A minibinder along the strand edge of a molybdopterin-binding protein

How does a small protein hold on to the edge of a beta strand? Backbone groups offer hydrogen bonds, but water competes for them, and the side chains alongside must fit a surface mixing polar and nonpolar groups. That is the problem at this site on a molybdopterin-binding protein from Coriobacteriia. All structures and changes in binding here come from prediction, not measurement.

The target sequence, possibly a single domain, is: MIPPVQGAAGQVLHLKGTAYDFGHRIAAIQFSLDEGEHWTTRPTEGTSDYQNVVWTLDFTPPRAGTYRMHVRSVNERGEASPQPALVEFDIR

The starting binder, of 89 residues, is: MDKEILKEAKEIYKEYIKEAIEELEEDDSEVYYEFQGIVSEKEGEKVYKKLKKLLEENSKGKFEYRLKMVDVEKGGKVLIQAKIMKRLK

This is the structural model for those sequences.
């Protein structure tokens, strides 16, 4: 288990990662702060031929507290990765 | 076809993880890096082993990391997740 990301309210936190889906092109990365009820979609930039995608996210938590962010990839067929990654934040 | 895809994925992931470690060492504003890949079961073993070796060789006391390999229900594929976080002072 990896510890939560530490930060402060109003601090811009820079997250980066990659996504890959064997046999498919990654079309978007999705993020949720509400346990998967709503997803924010980031289309992948200019990489229609790429099979591996680098994504970035700047997250500025508005208040102190605990945040849970789920991240998943979506391929060109609209299929989301089966187990979203969980990133936890402890914000002072 | 599968071999060609697996070879390219291994090279990309290997190069990317190395770059990620270098970026975390150079940029105090970056705190988190993640790799998430769905690969064939056979490729998954190779990716996991190489990633584990790279993380072990390059993280001594500087980074927290977690490496995970999980079967995907539809068979023949695995999910590999690697998380790397800079140890804060």
């Amino acid at each position: 288990m990896i510890p939560p990301v530490q930060g402060a309210a109003g601090q811009v936190l820079h997250l980066k990662g990659t996504a890959y889906d064997f046999g498919h092109r990654i079309a978007a990365i999705q993020f949720s702060l509400d346990e998967g009820e709503h997803w924010t979609t980031r289309p992948t930039e200019g990489t229609s031929d790429y099979q591996n995608v680098v994504w970035t996210l700047d997250f500025t938590p508005p208040r102190a507290g605990t945040y849970r962010m789920h991240v998943r990839s979506v391929n060109e067929r609209g299929e989301a990765s089966p187990q979203p990654a969980l990133v936890e934040f402890d914000i002072r | 076809m599968d071999k060609e895809i697996l070879k390219e994925a291994k090279e990309i992931y290997k190069e990317y993880i190395k770059e990620a470690i270098e970026e975390l060492e150079e940029d105090d504003s970056e705190v988190y890096y993640e790799f998430q890949g769905i690969v064939s079961e056979k490729e998954g073993e190779k990716v996991y082993k190489k990633l584990k070796k790279l993380l072990e060789e390059n993280s001594k006391g500087k980074f927290e990391y977690r490496l995970k390999m999980v079967d995907v229900e539809k068979g023949g594929k695995v999910l590999i997740q690697a998380k790397i976080m800079k140890r804060l002072k």

The binder's first strand pairs with the target from Lys16 to Phe22, while its other strands reach the target's N-terminus and the stretch from Pro82 to Leu86. Each trial makes two replacements in the parent, the best binder so far, so neither can be judged alone.

What happens with Gly37Val and Lys83Tyr? The modelled interface is essentially unchanged in quality, and the parent stays. In the parent, Gly37 grazes target Tyr20, while Lys83 rests on target Ile2 and hydrogen-bonds to the backbone of Leu86. The variant cannot be placed reliably, so the tie says little about either new side chain.

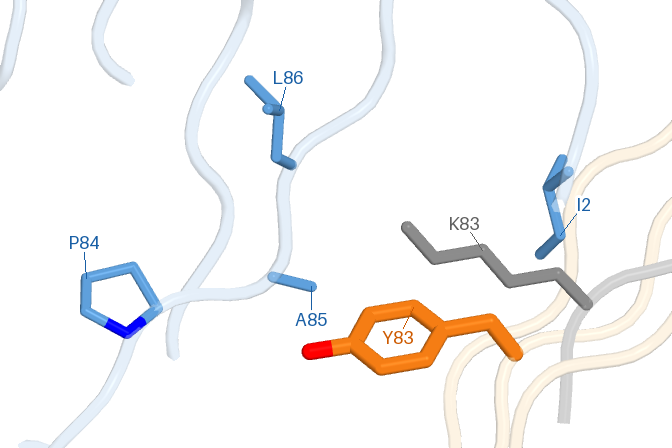
Lys83Tyr near target Ile2, Pro84, Ala85 and Leu86, with the old side chain gray, the new one orange and target residues blue. The close-ups each come from a single predicted structure, whose polar contacts are dashed; some don't hold up in repeat predictions, and the text doesn't count them.

What about Glu34Leu with Leu79Met? The modelled interface improves greatly. On the first strand, Leu34 keeps the glutamate's backbone bonds to target Lys16 and Thr18 and its packing against Trp55 and Ala85, and adds Val71. This nonpolar patch probably suits leucine better than a carboxylate, which is costly to strip of water. On the third strand, Met79 settles against target Pro82, where leucine only brushed Gln83. Binder Val31 also gains target Val5 and Leu13. This variant becomes the parent.

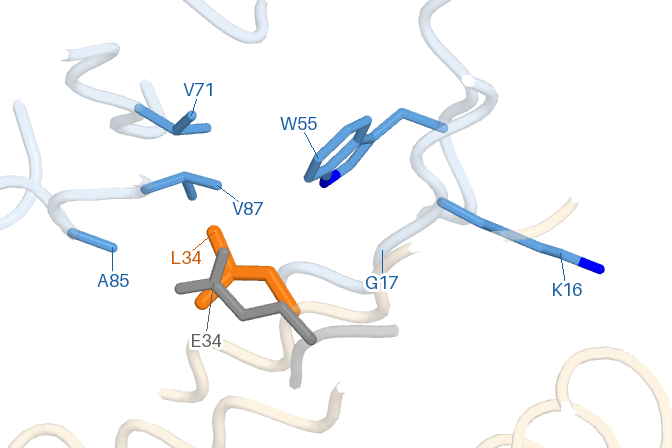
Glu34Leu beside target Trp55, Val71, Ala85 and Val87.

How do Ala9Ile and Val31Ile fare? The modelled interface deteriorates. In the helix, Ala9 lies against target Tyr50 with a backbone bond to Asn52, whereas Ile9 makes no lasting contact. In the loop before the first strand, Val31 packs against target Val5, Leu13 and Leu15 and pairs with the backbone of His14; Ile31 merely skims His14. Perhaps these spots have little spare room.

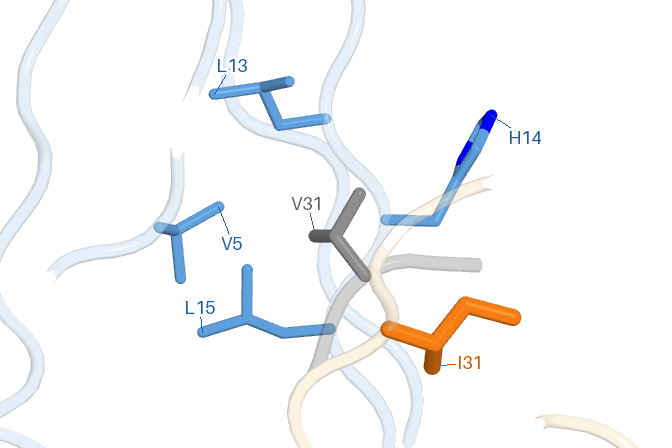
Val31Ile near target Val5, Leu13, His14 and Leu15.

What follows from Leu6Phe and Leu34Arg? The modelled interface deteriorates sharply. The parent's Leu6 lies against target Phe22 and Tyr50, and Leu34 occupies the Trp55 patch. The variant's position is too uncertain to assign new contacts, though a long, charged arginine seems a poor match for that nonpolar surface.

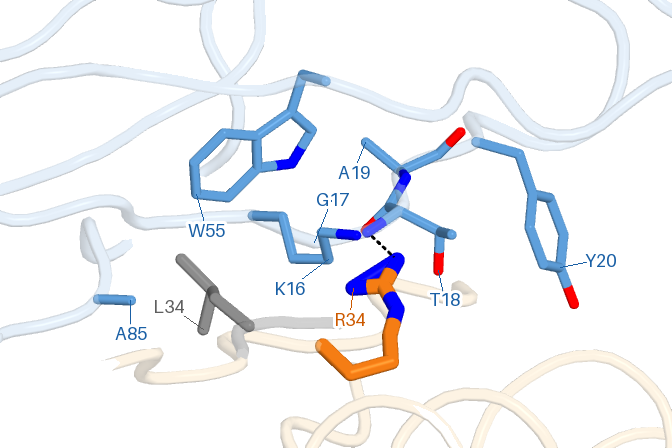
Leu34Arg near target Lys16, Thr18, Trp55 and Ala85.

And if the replacements are Ile5Leu and Glu64Gly? The modelled interface deteriorates. Ile5, near the binder's N-terminus, touches target Tyr50, but its isomer leucine finds no steady partner. On the second strand, Glu64 rests against target Ile2 and Pro3, while glycine hardly reaches Ile2. Even a charged side chain offers carbons for packing, and glycine removes them.

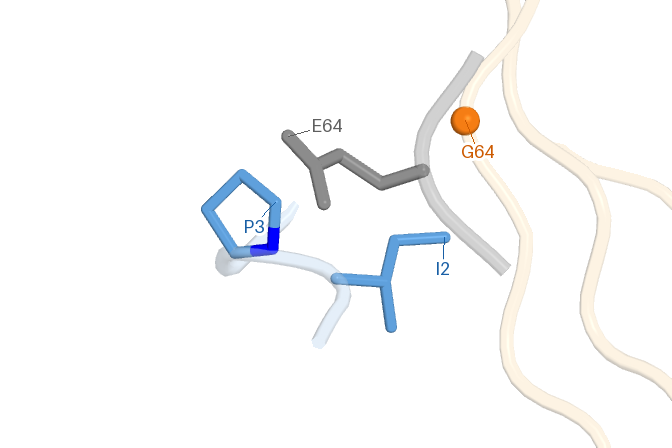
Glu64Gly beside target Ile2 and Pro3.

Where do Ile5Gln and Gln36Thr lead? To a severe deterioration of the modelled interface. Besides pairing with target Thr18 and Tyr20, the parent's Gln36 hydrogen-bonds to the backbone of Val71. Threonine may be too short for that, and Gln5 puts a polar group where isoleucine met target Tyr50. Without a dependable pose, both explanations remain tentative.

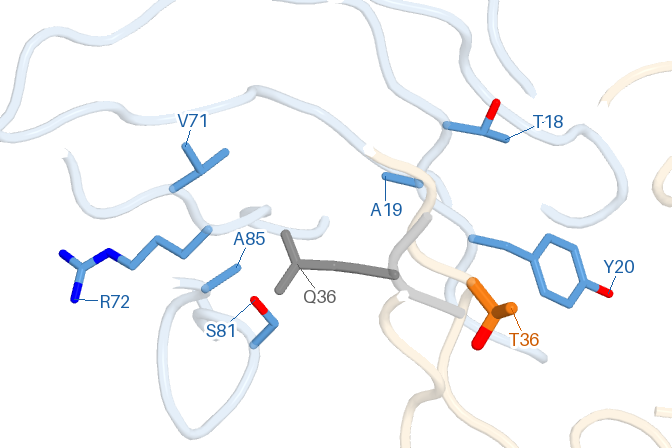
Gln36Thr, overlaid on the parent's pose, near target Thr18, Tyr20 and Val71.

What do Gln81Glu and Met85Phe do on the third strand? They make the modelled interface deteriorate. Glu81 still touches target Ala85 but loses glutamine's bond to the Gln83 backbone, plausibly because a carboxylate cannot donate a hydrogen bond. Met85 spans target Ile2, Pro3, Pro4 and Val5, whereas the stiffer phenylalanine reaches only Ile2 and Pro3.

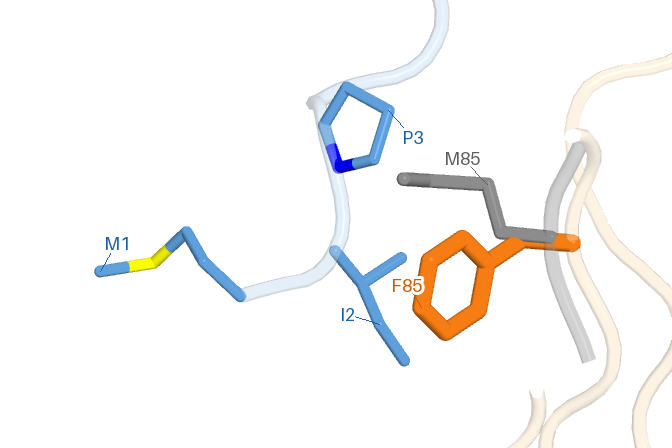
Met85Phe near target Met1, Ile2 and Pro3, with the old binder overlaid on the new pose.

How does the binder respond to Leu6Met and Tyr13Ser? Its modelled interface deteriorates. Met6 does not maintain leucine's packing against target Phe22 and Tyr50, so nonpolar character alone seems insufficient. In the helix, Ser13 loses tyrosine's faint touch on target Asn52. Binder Val31 also loses its nonpolar partners, a distant effect the local contacts do not explain.

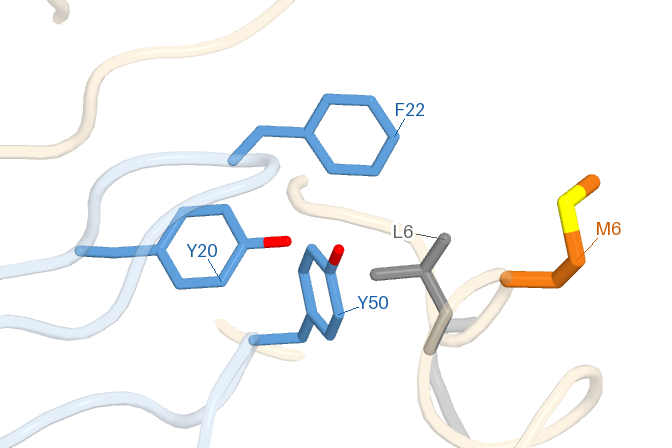
Leu6Met near target Tyr20, Phe22 and Tyr50.

What comes of Leu34Phe with Glu64Lys? The modelled interface deteriorates markedly. Phe34 still meets target Trp55 and Ala85 but loses Val71 and the backbone bond to Lys16, and binder Val31 unpairs from target His14. The ring may be too bulky to let the strands lie together. Lys64 only grazes the target's N-terminus, where glutamate packed.

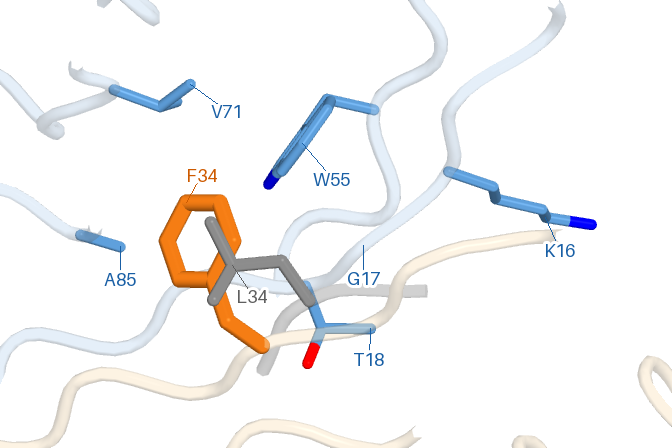
Leu34Phe beside target Lys16, Thr18, Trp55, Val71 and Ala85.

Now suppose Ala9Arg and Met79Leu: what changes? The modelled interface deteriorates greatly. Arg9 keeps target Tyr50 and adds hydrogen bonds to Tyr20 and the Asp49 backbone, but alanine's bond to Asn52 goes, as does binder Val31's pairing with target His14. Leu79 only skims target Pro82, where methionine packed. New hydrogen bonds need not repay lost fit.

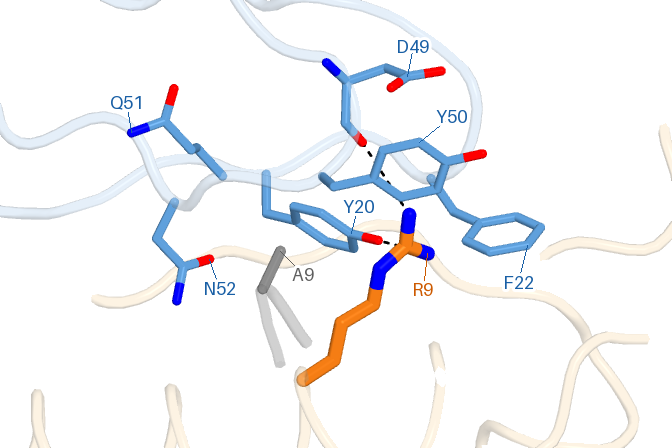
Ala9Arg near target Tyr20, Asp49, Tyr50 and Asn52.

What is the effect of Gln36Val and Arg66Ser? A large deterioration of the modelled interface. Valine generally suits strands, yet Val36 keeps only the pairing with target Tyr20, losing the bonds to Thr18 and Val71. On the second strand, Ser66 gives up arginine's packing against target Met1 and scarcely reaches Ile2. Both side chains may simply be too short.

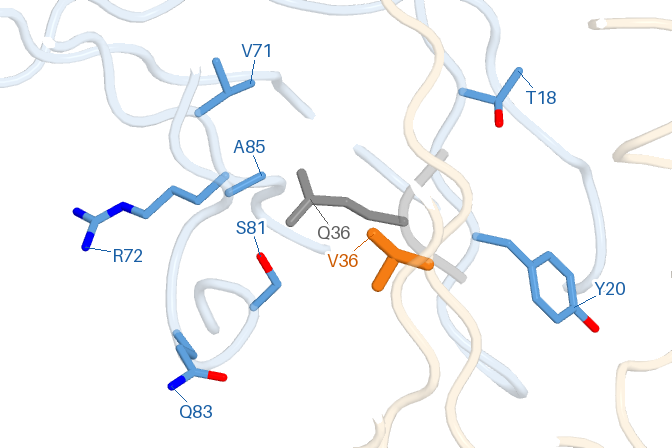
Gln36Val near target Thr18, Tyr20 and Val71.

How about Gln36Phe with Ile38Tyr? The modelled interface deteriorates steeply. Phe36 packs against target Ala19, Trp55, Val71 and Ala85, but sacrifices the hydrogen bonds to Tyr20 and Val71. Tyr38 leans on target Tyr20, losing isoleucine's backbone bond to Phe22 and its contacts with Asp21 and Ser81. The rings appear to gain packing at the expense of strand pairing.

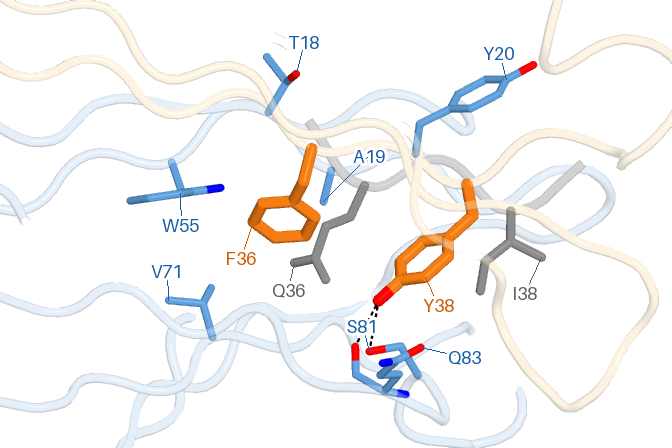
Gln36Phe and Ile38Tyr near target Thr18, Tyr20, Trp55, Val71 and Ser81.

What do Phe35Arg and Val70Leu bring? The modelled interface deteriorates substantially. Phe35 rests on target Thr18; Arg35 instead pairs with its backbone and hydrogen-bonds to Val71 and Ser81. These are roughly the partners of binder residues 36 and 38, suggesting the strand has shifted. On the second strand, Leu70 keeps target Gln83 but loses valine's contact with Pro82.

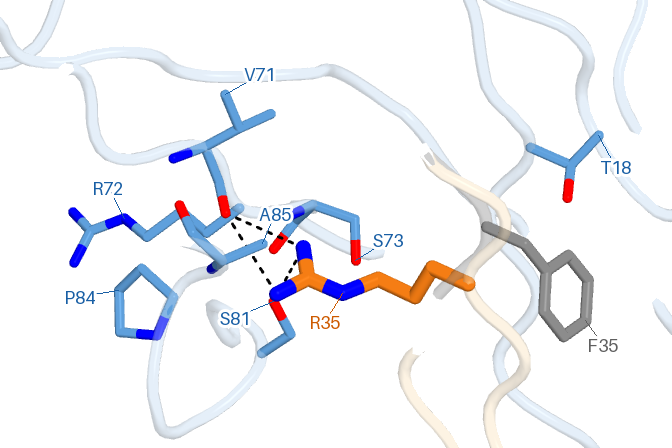
Phe35Arg near target Thr18, Val71 and Ser81.

What should we expect from Gly37Pro and Lys74Glu? Here the modelled interface deteriorates heavily, and no trustworthy pose emerges. Gly37 sits within the pairing strand, which proline could distort, having a constrained backbone and no amide hydrogen. The parent's loop residue Lys74 forms a salt bridge with target Glu79, which a glutamate would be expected to repel.

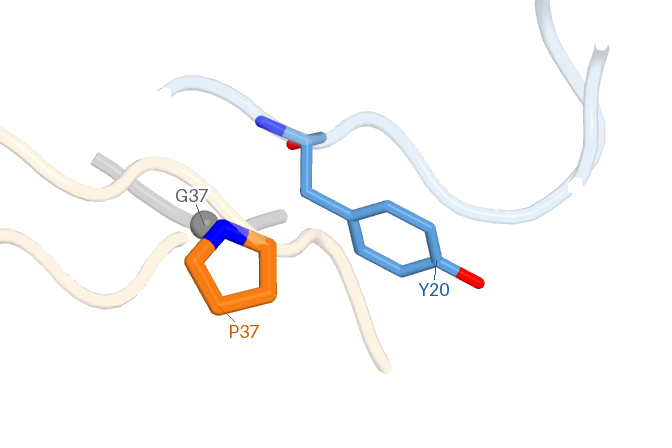
Gly37Pro, overlaid on the parent's pose, beside target Tyr20.

How do Leu34Ala and Gly37Asn turn out? The modelled interface deteriorates by a wide margin. Ala34 keeps the backbone bond to target Thr18 but loses Lys16 and all the packing against Trp55, Val71 and Ala85. Asn37 makes fuller contact with target Tyr20 than glycine does, which apparently cannot compensate for the vacated patch.

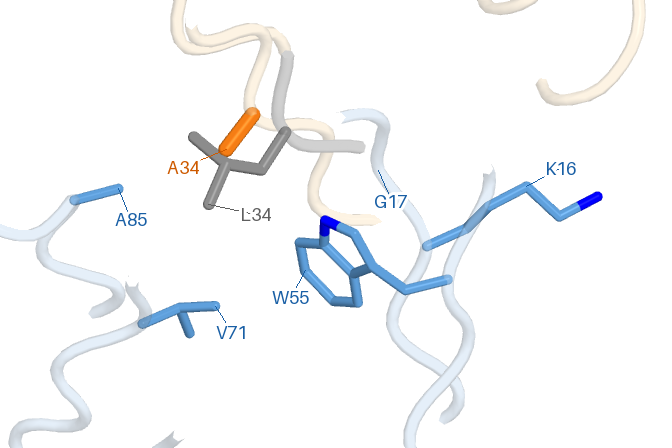
Leu34Ala near target Lys16, Trp55, Val71 and Ala85.

And what of Glu19Arg with Tyr32Ile? The modelled interface improves. Neither glutamate nor arginine at helix position 19 steadily touches the target, so contacts reveal no role for that replacement. On the first strand, Ile32 gives up target Val5 but keeps Leu15, Val87 and the backbone bond to Lys16. Binder Leu34 now also reaches target Val87, perhaps because its smaller neighbour allows a closer fit. Both replacements are kept.

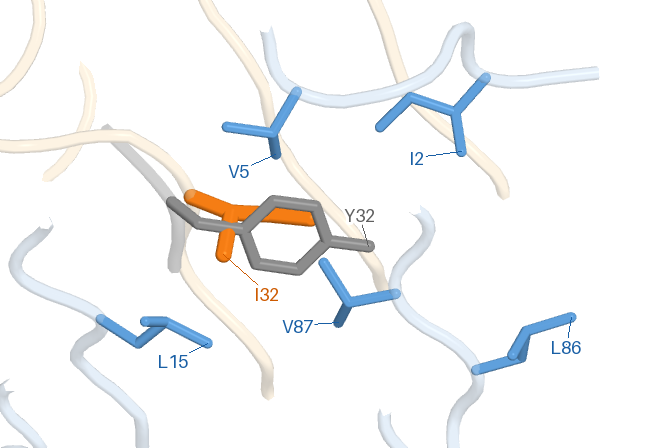
Tyr32Ile near target Val5, Leu15 and Val87.

This variant is the best overall, carrying Glu19Arg, Tyr32Ile, Glu34Leu and Leu79Met. Its interface is confidently modelled and predicted to be far better than the starting one.

Its sequence is: MDKEILKEAKEIYKEYIKRAIEELEEDDSEVIYLFQGIVSEKEGEKVYKKLKKLLEENSKGKFEYRLKMVDVEKGGKVMIQAKIMKRLK

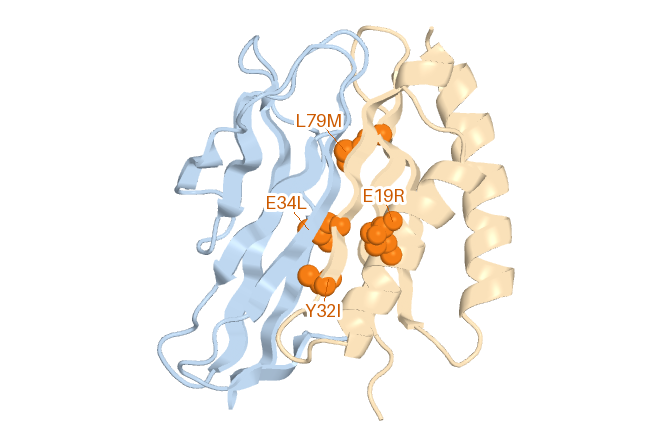
The final complex, with the target pale blue, the binder pale orange and the side chains that differ from the start as orange spheres.

So what does this target want? The predictions favor continuous backbone pairing from binder Val31 to Ile38 along target His14 to Phe22, supported by medium-sized aliphatic side chains: valine at 31 against target Val5, Leu13 and Leu15, isoleucine at 32 against Leu15 and Val87, leucine at 34 against Trp55, Val71 and Ala85, and isoleucine at 38 against Asp21 and Ser81. They favor glutamine at 36 over the shorter and aromatic alternatives tried.

Around that strand, they favor Ile5, Leu6 and a small Ala9 on the binder, flexible methionines at 79 and 85 against the target's prolines, and a hydrogen-bond donor at 81. With the caution that replacements came in pairs, they argue against charged, aromatic or very small side chains at 34, proline within the strand, and extra contacts gained at the cost of backbone pairing.